An arginine on one of the target's strands stands out at this site, its long, positively charged side chain surrounded by binder residues. The target is a Rieske domain-containing protein from Pseudomonadota, and the binder is a nanobody, numbered sequentially along its chain. Every structure and outcome you'll meet here is a model's prediction, plausible but unverified by experiment.

Here is the target: MSFERGIVLAQLDALQDPGALVVVPHPDEPFASILLTRKGDRIAAFRNKCPHAGYPLQRSDGRVMVQEGRYIVCAAHGASFGIEDGRCAGGPCNNGDALERIAIVVRDGVVRVA

And here is the starting nanobody: QVQLVESGGGLVQSGDSLRLSCTASGRPFSELVMGWYRQAPGKRRELVADILPEGGTLYADSVKGRFTISRDNTKDTVYLQMNSLKPEDTAVYYCNAATAYEVPDYWGKGTQVTVSS

Predicted starting complex, target first:
Amino acid sequence: MSFERGIVLAQLDALQDPGALVVVPHPDEPFASILLTRKGDRIAAFRNKCPHAGYPLQRSDGRVMVQEGRYIVCAAHGASFGIEDGRCAGGPCNNGDALERIAIVVRDGVVRVA
Amino acid sequence: QVQLVESGGGLVQSGDSLRLSCTASGRPFSELVMGWYRQAPGKRRELVADILPEGGTLYADSVKGRFTISRDNTKDTVYLQMNSLKPEDTAVYYCNAATAYEVPDYWGKGTQVTVSS
């Protein structure tokens, strides 16, 4: 599912630094979620779908595991991905696997689909 | 750092046209998503239009069909052509520049547009 350009994903201050947050841009489509990440001045967005088995990355309580301020760890099977680039960094993902990047821009304190 | 210099604001009558310009410096223009925001007295600053480096545009519903954003990558300049101006378009218009995936965005000082009835 593609996301319409200009959709608000989050206020910037909702993201911990470093941190990650799952958002659902369309409440009627809870399976079409986006994983937002922050490290310093770098903000990234990815489709919330682990390439290993297609599961969302957050825990059952909705929180996303961030290891060492550097890695996003998939709650289903422990695959890890770089917080900035979404590339497989370990666990049950292959070299070259990556989270699917969503284009975003941050302006006026708001993260939007670009 | 990105520096933005706006020009072209003024006082006009309802139905008139104006063209705003904004020149950017400090980073390659090809990296910048350029946009125009406006703020009327007592209101939140709102997005009017933006334009991606490759030319894709987005407009607020209130200006669709009347305003056109464009960019000249050889002059590092973004334009806002404002036709069929209405008193409700009265605001300070701000140029904005952002790079994808980075927190700091950049703002011009603003240029006043006043549309008399």

That arginine is the target's R107. Nearby lie its R5 and D108, and the stretch from D41 to I43, where the binder's CDR3 runs. Each mutant changes only the binder and is compared with the working design, our best so far.

We begin with G35D+L58F. G35, in CDR1, grazes the target's R107, and L58, in CDR2, rests against its R5. Binding is predicted to deteriorate sharply, and the model finds no convincing pose. An acid near arginine sounds attractive, but there may be little room for it, or for the larger ring.

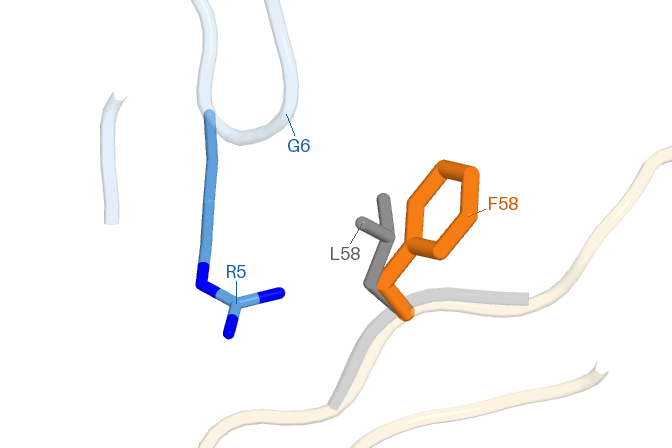
L58F beside target R5 and G6, overlaid on the earlier pose, with the old side chain gray, the new one orange and the target blue. In every panel, a dashed line is a polar contact in that particular model; some don't hold up in repeat predictions, and the text doesn't count them.

Now take L52E+V103S. L52, in CDR2, leans on the target's R5. V103, in CDR3, sits against target L12, D41 and I43, pairing backbones with D41. This combination appears to disfavor binding strongly, leaving no dependable pose. Both mutations give up nonpolar surface, a plausible cost.

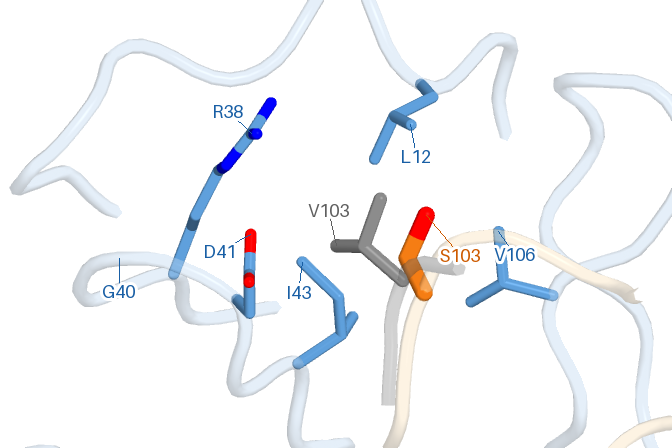
V103S overlaid near target L12, D41, I43 and V106.

In D50N+D105S, two aspartates change. D50, in CDR2, forms salt bridges with the target's R5 and R107. D105, in CDR3, lies along R107 and hydrogen-bonds to the target backbone at D108. The mutant falls far behind the working design in predicted binding, with its placement uncertain. Removing negative charge beside arginines is the likely problem.

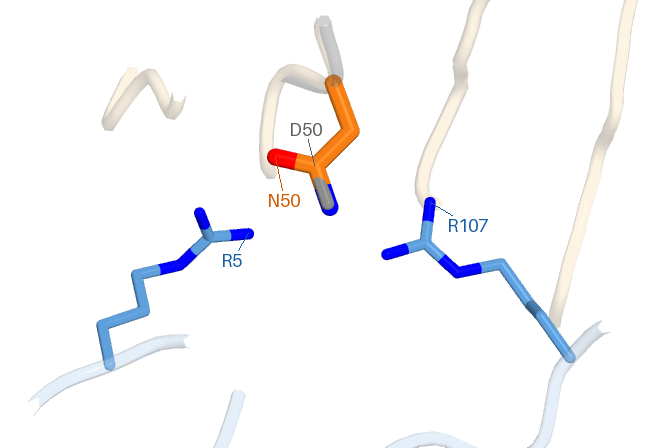
D50N overlaid beside target R5 and R107.

L52V+D105Y shortens the leucine at the target's R5 and puts a ring in place of the aspartate at its R107 and D108. Apply these, and binding is expected to drop steeply. No reliable pose emerges. Valine may not reach far enough, and tyrosine may fit poorly where a compact acid sat.

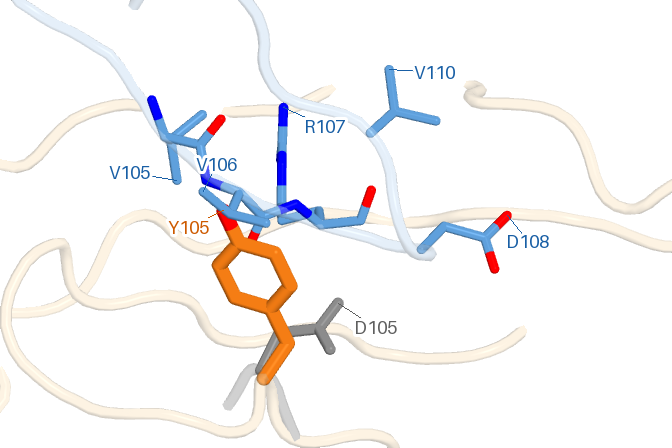
D105Y overlaid near target V106, R107 and D108.

L58I+A98P alters the leucine against the target's R5 and a CDR3 alanine against its R107. Swapped into the working design, the pair impairs modelled binding, and the complex becomes uncertain. Proline removes a backbone NH and restricts the chain, which could disturb the base of CDR3, though isoleucine's different branching may also matter.

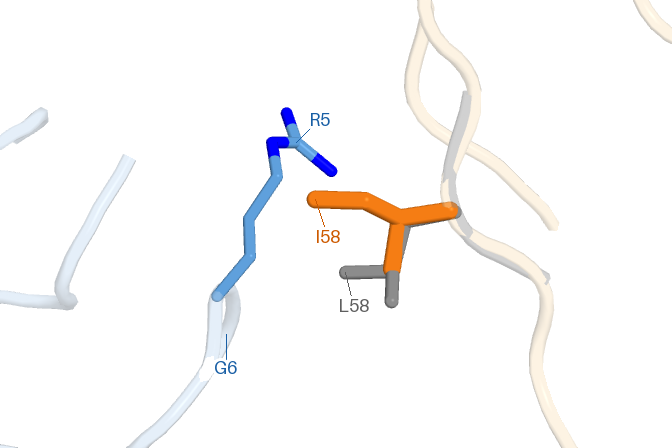
L58I overlaid beside target R5 and G6.

Next comes E102I+D105S. E102, in CDR3, makes a salt bridge with the target's R42, while D105 meets its R107 and D108. Judged against the working design, this confers much weaker predicted binding, with no trustworthy pose. Again acids vanish near arginines, and we can't separate their contributions.

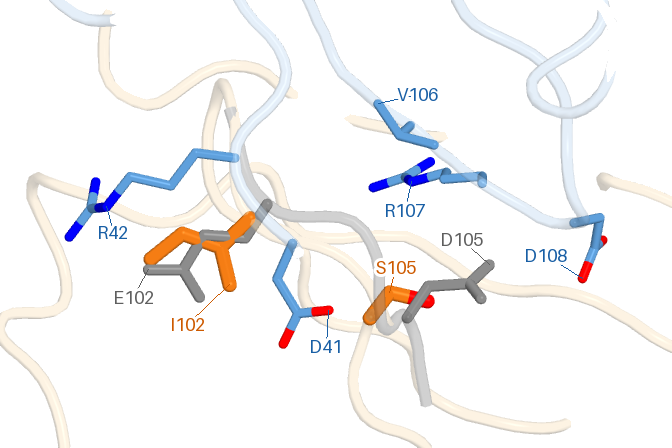
E102I+D105S with target D41, R42, R107 and D108.

L58I+Y101M revisits the leucine at the target's R5 and changes a CDR3 tyrosine. Y101 lies against target R101, A103 and I104, and its backbone pairs with I43. Computed binding deteriorates badly, and the model cannot place the binder with confidence. Flexible methionine may be a poor substitute for a broad ring with a polar tip.

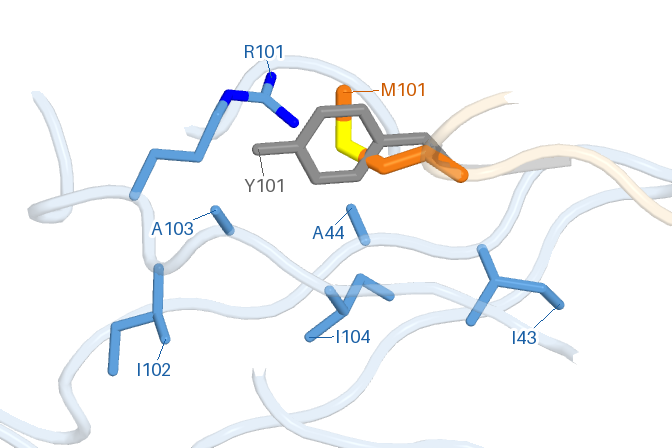
Y101M with target I43, R101, A103 and I104.

Consider G35E+D50E, at the glycine skimming the target's R107 and the aspartate bridging its R5 and R107. Together they appear highly unfavorable for binding, and no clear pose survives. Position 50 keeps its charge here, so I infer that length or crowding matters too.

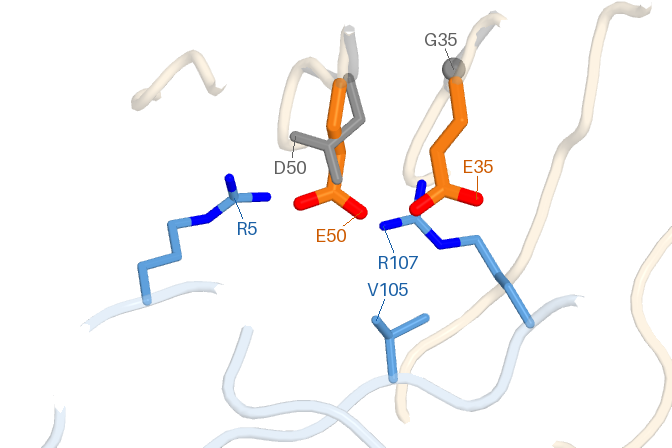
G35E+D50E overlaid near target R5, V105 and R107.

L52Q+T99W changes the leucine on the target's R5 and a CDR3 threonine with no steady contact. In the prediction, it underperforms the working design. Q52 only brushes target R5 and A114, and W99 only brushes V105. The binder's V103 trades target I43 for V106, and its P104 leaves D41. Probably the tryptophan adds too little to offset the lost leucine contact.

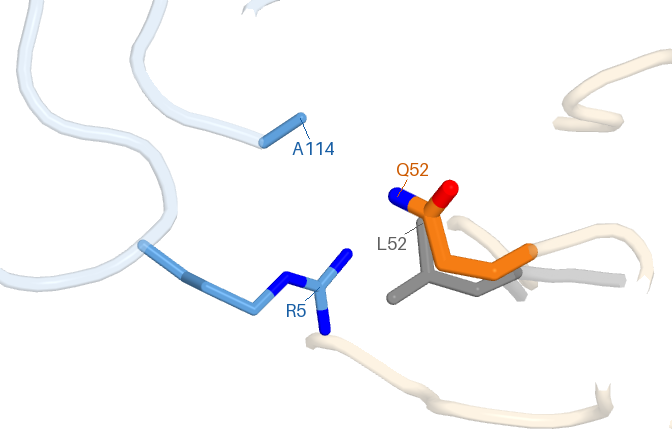
L52Q with target R5 and A114.

With P104N+D105I, we replace the CDR3 proline touching the target's D41 and the aspartate at its R107 and D108. Binding is expected to fall a long way, and the pose is unresolved. The loop may lose proline's stiffness, and isoleucine's side chain cannot hydrogen-bond.

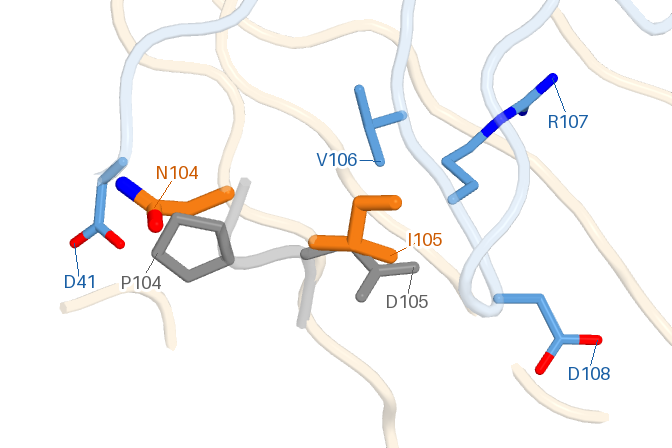
P104N+D105I overlaid near target D41, R107 and D108.

Now G56D+V103T. G56, in CDR2, has no steady contact, and V103 is the valine against target L12, D41 and I43. Swapped in, these greatly boost predicted binding, and the mutant becomes the working design.

T103 keeps the contacts with target L12 and I43 and the backbone pairing with D41. It also reaches V106 and adds a hydrogen bond to D41's backbone. D56 lightly touches the target's R5, while the binder's P104 lets go of D41. Threonine offers a hydroxyl within valine's branched shape, which may be what the earlier serine lacked. The new acid could help too, so the credit stays with the pair.

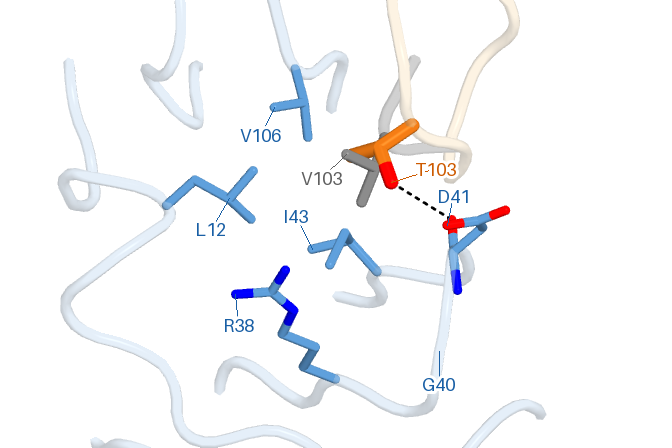
V103T with target L12, D41, I43 and V106.

D50Y+L52P replaces the aspartate between the target's R5 and R107 and the leucine beside R5. Against the new working design, it confers greatly diminished binding in the model, without a credible pose. Tyrosine cannot make salt bridges, and proline may distort CDR2.

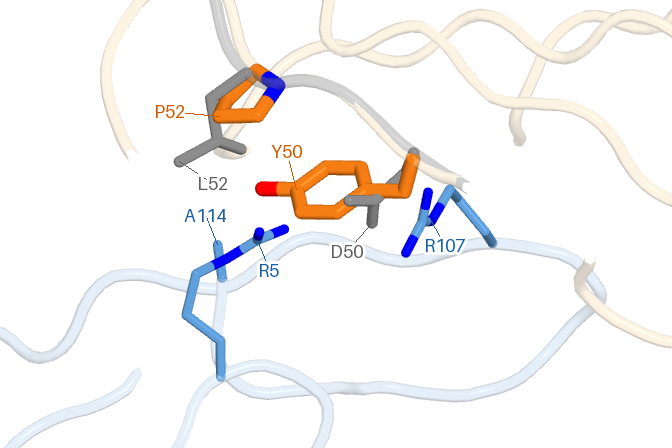
D50Y+L52P overlaid near target R5, R107 and A114.

Then we have E54D+A100L. E54, in CDR2, makes no lasting contact, and A100, in CDR3, just grazes the target's I104 and V105. Predicted binding improves greatly, so we carry both mutations into the working design.

D54 still has no steady partner, and L100 only skims target I104, V105 and A114. Elsewhere, the binder's framework Y37 meets target R107 and its L52 reaches A114, while its V33 loses V105. The binder may be settling into a better fit, but these contacts don't readily explain so large a gain.

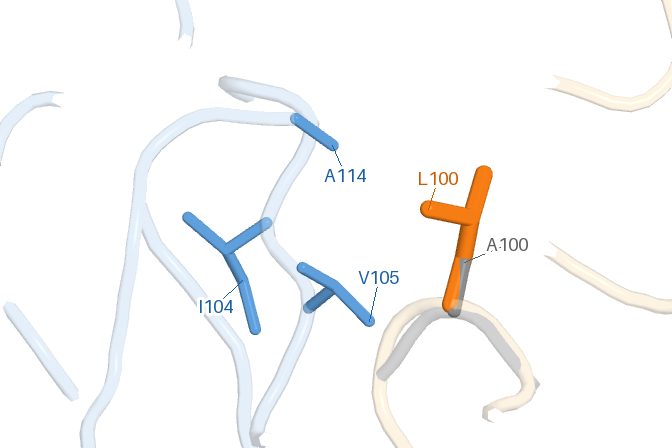
A100L with target I104, V105 and A114.

D50N+Y101F changes the aspartate bridging the target's arginines and the tyrosine against its R101, A103 and I104. That tyrosine's backbone now pairs with both I43 and I104. The mutations appear to disfavor binding heavily, and no firm pose is found. They look conservative, but the lost charge, the lost hydroxyl or both could be costly.

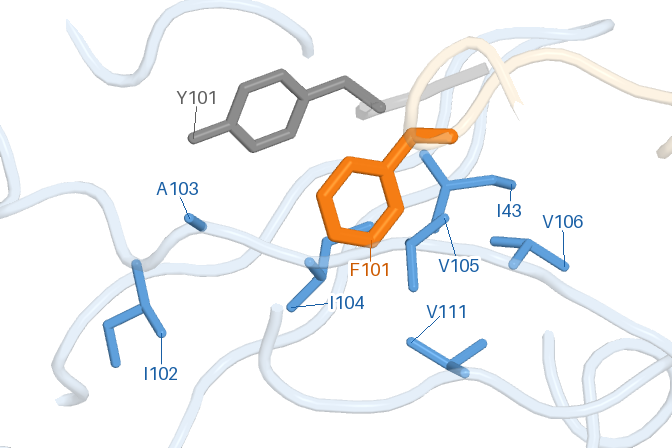
Y101F overlaid near target I43, A103 and I104.

D50W+A98E changes two residues touching the target's R107, with D50 also holding its R5. This mutant trails the working design by a wide predicted margin, its position in doubt. An acid at 98 apparently can't stand in for the one at 50, and both replacements may crowd the arginine.

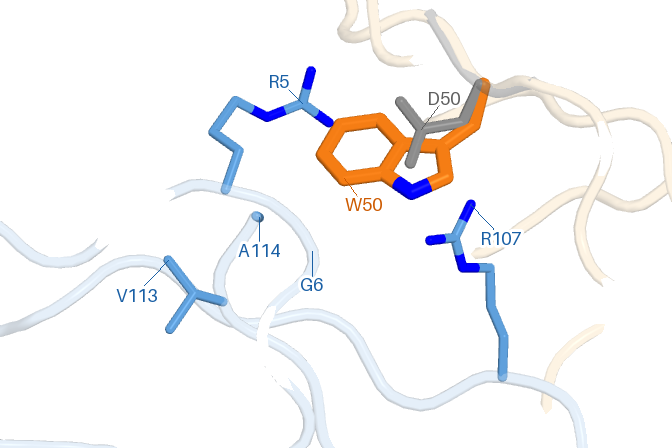
D50W overlaid near target R5, R107 and A114.

A98Q+Y101D replaces the alanine on the target's R107 and the tyrosine along its R101, A103 and I104. With these applied, binding is expected to plunge, and the model settles on no pose. Glutamine may be too large, while aspartate would put charge against a partly nonpolar patch.

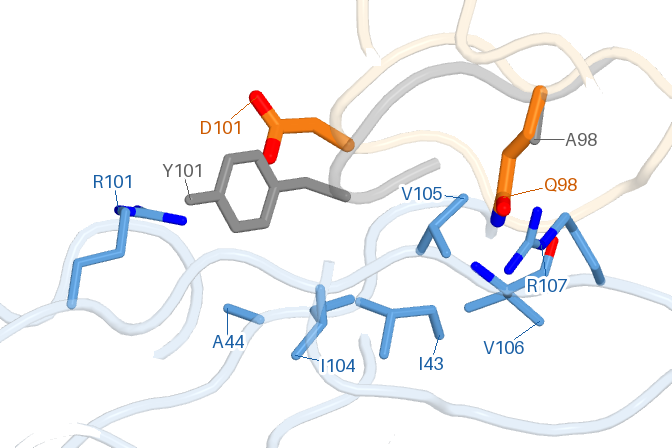
A98Q+Y101D overlaid near target R101, I104 and R107.

L100V+D105E shortens the leucine skimming target I104, V105 and A114, and lengthens the aspartate at R107 and D108. Swapped in, it severely impairs predicted binding.

V100 now touches target A103. E105 lies against target V106, R107 and D108, hydrogen-bonding to the backbone at D108 and G109. The binder's V33 regains target V105, and its Y101 reaches I102. But its N96 and A98 stop nestling against R107, though N96 gains a hydrogen bond there, and its T57 loses a backbone hydrogen bond to R5. The longer acid may shift the binder, in which case the new contacts don't repay the disturbance around the arginines.

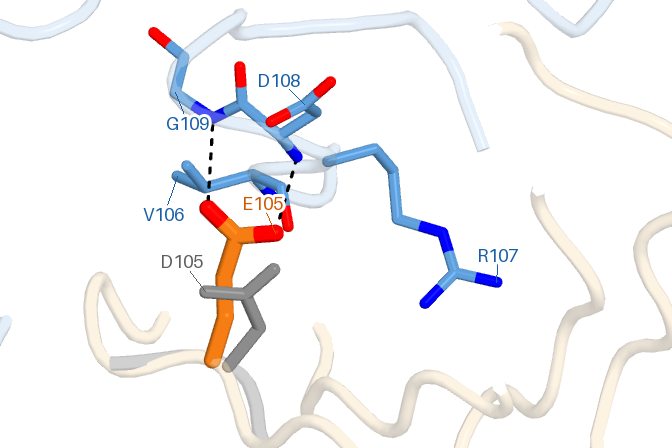
D105E with target V106, R107, D108 and G109.

The best design overall is therefore E54D+G56D+A100L+V103T. It is predicted to bind far better than the start, with a confidently modelled interface in which D56 forms a salt bridge to the target's R5.

Its sequence is: QVQLVESGGGLVQSGDSLRLSCTASGRPFSELVMGWYRQAPGKRRELVADILPDGDTLYADSVKGRFTISRDNTKDTVYLQMNSLKPEDTAVYYCNAATLYETPDYWGKGTQVTVSS

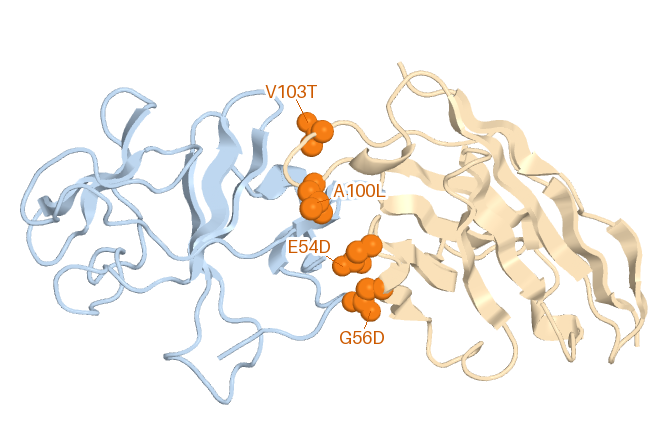
The whole final complex, with the target pale blue, the binder pale orange and the changed side chains as orange spheres.

So what does this target want? Mutations always came in pairs, so preferences at single positions are inferences. The predictions favor short acids around its arginines: binder D50 between R5 and R107, D56 beside R5, and D105 along R107, bonding to the backbone at D108. They favor keeping the binder's Y37, N96 and small A98 against R107, its leucines at 52 and 58 against R5, and its framework R45 and W107 at the target's D108.

In CDR3, they favor backbone pairing with the target, tyrosine at 101 over target R101, A103 and I104, and a small branched side chain at 103, with threonine serving both the nonpolar patch and the backbone of D41. L100 and D54 belong to the favored design, though their roles are unclear.

The predictions argue against replacing D50 or D105, even with glutamate, against acids at 35 or larger residues at 98, and against exchanging L52, L58 or Y101, even for close relatives. Around these arginines, the model seems to reward negative charge only when it comes with the right size and position.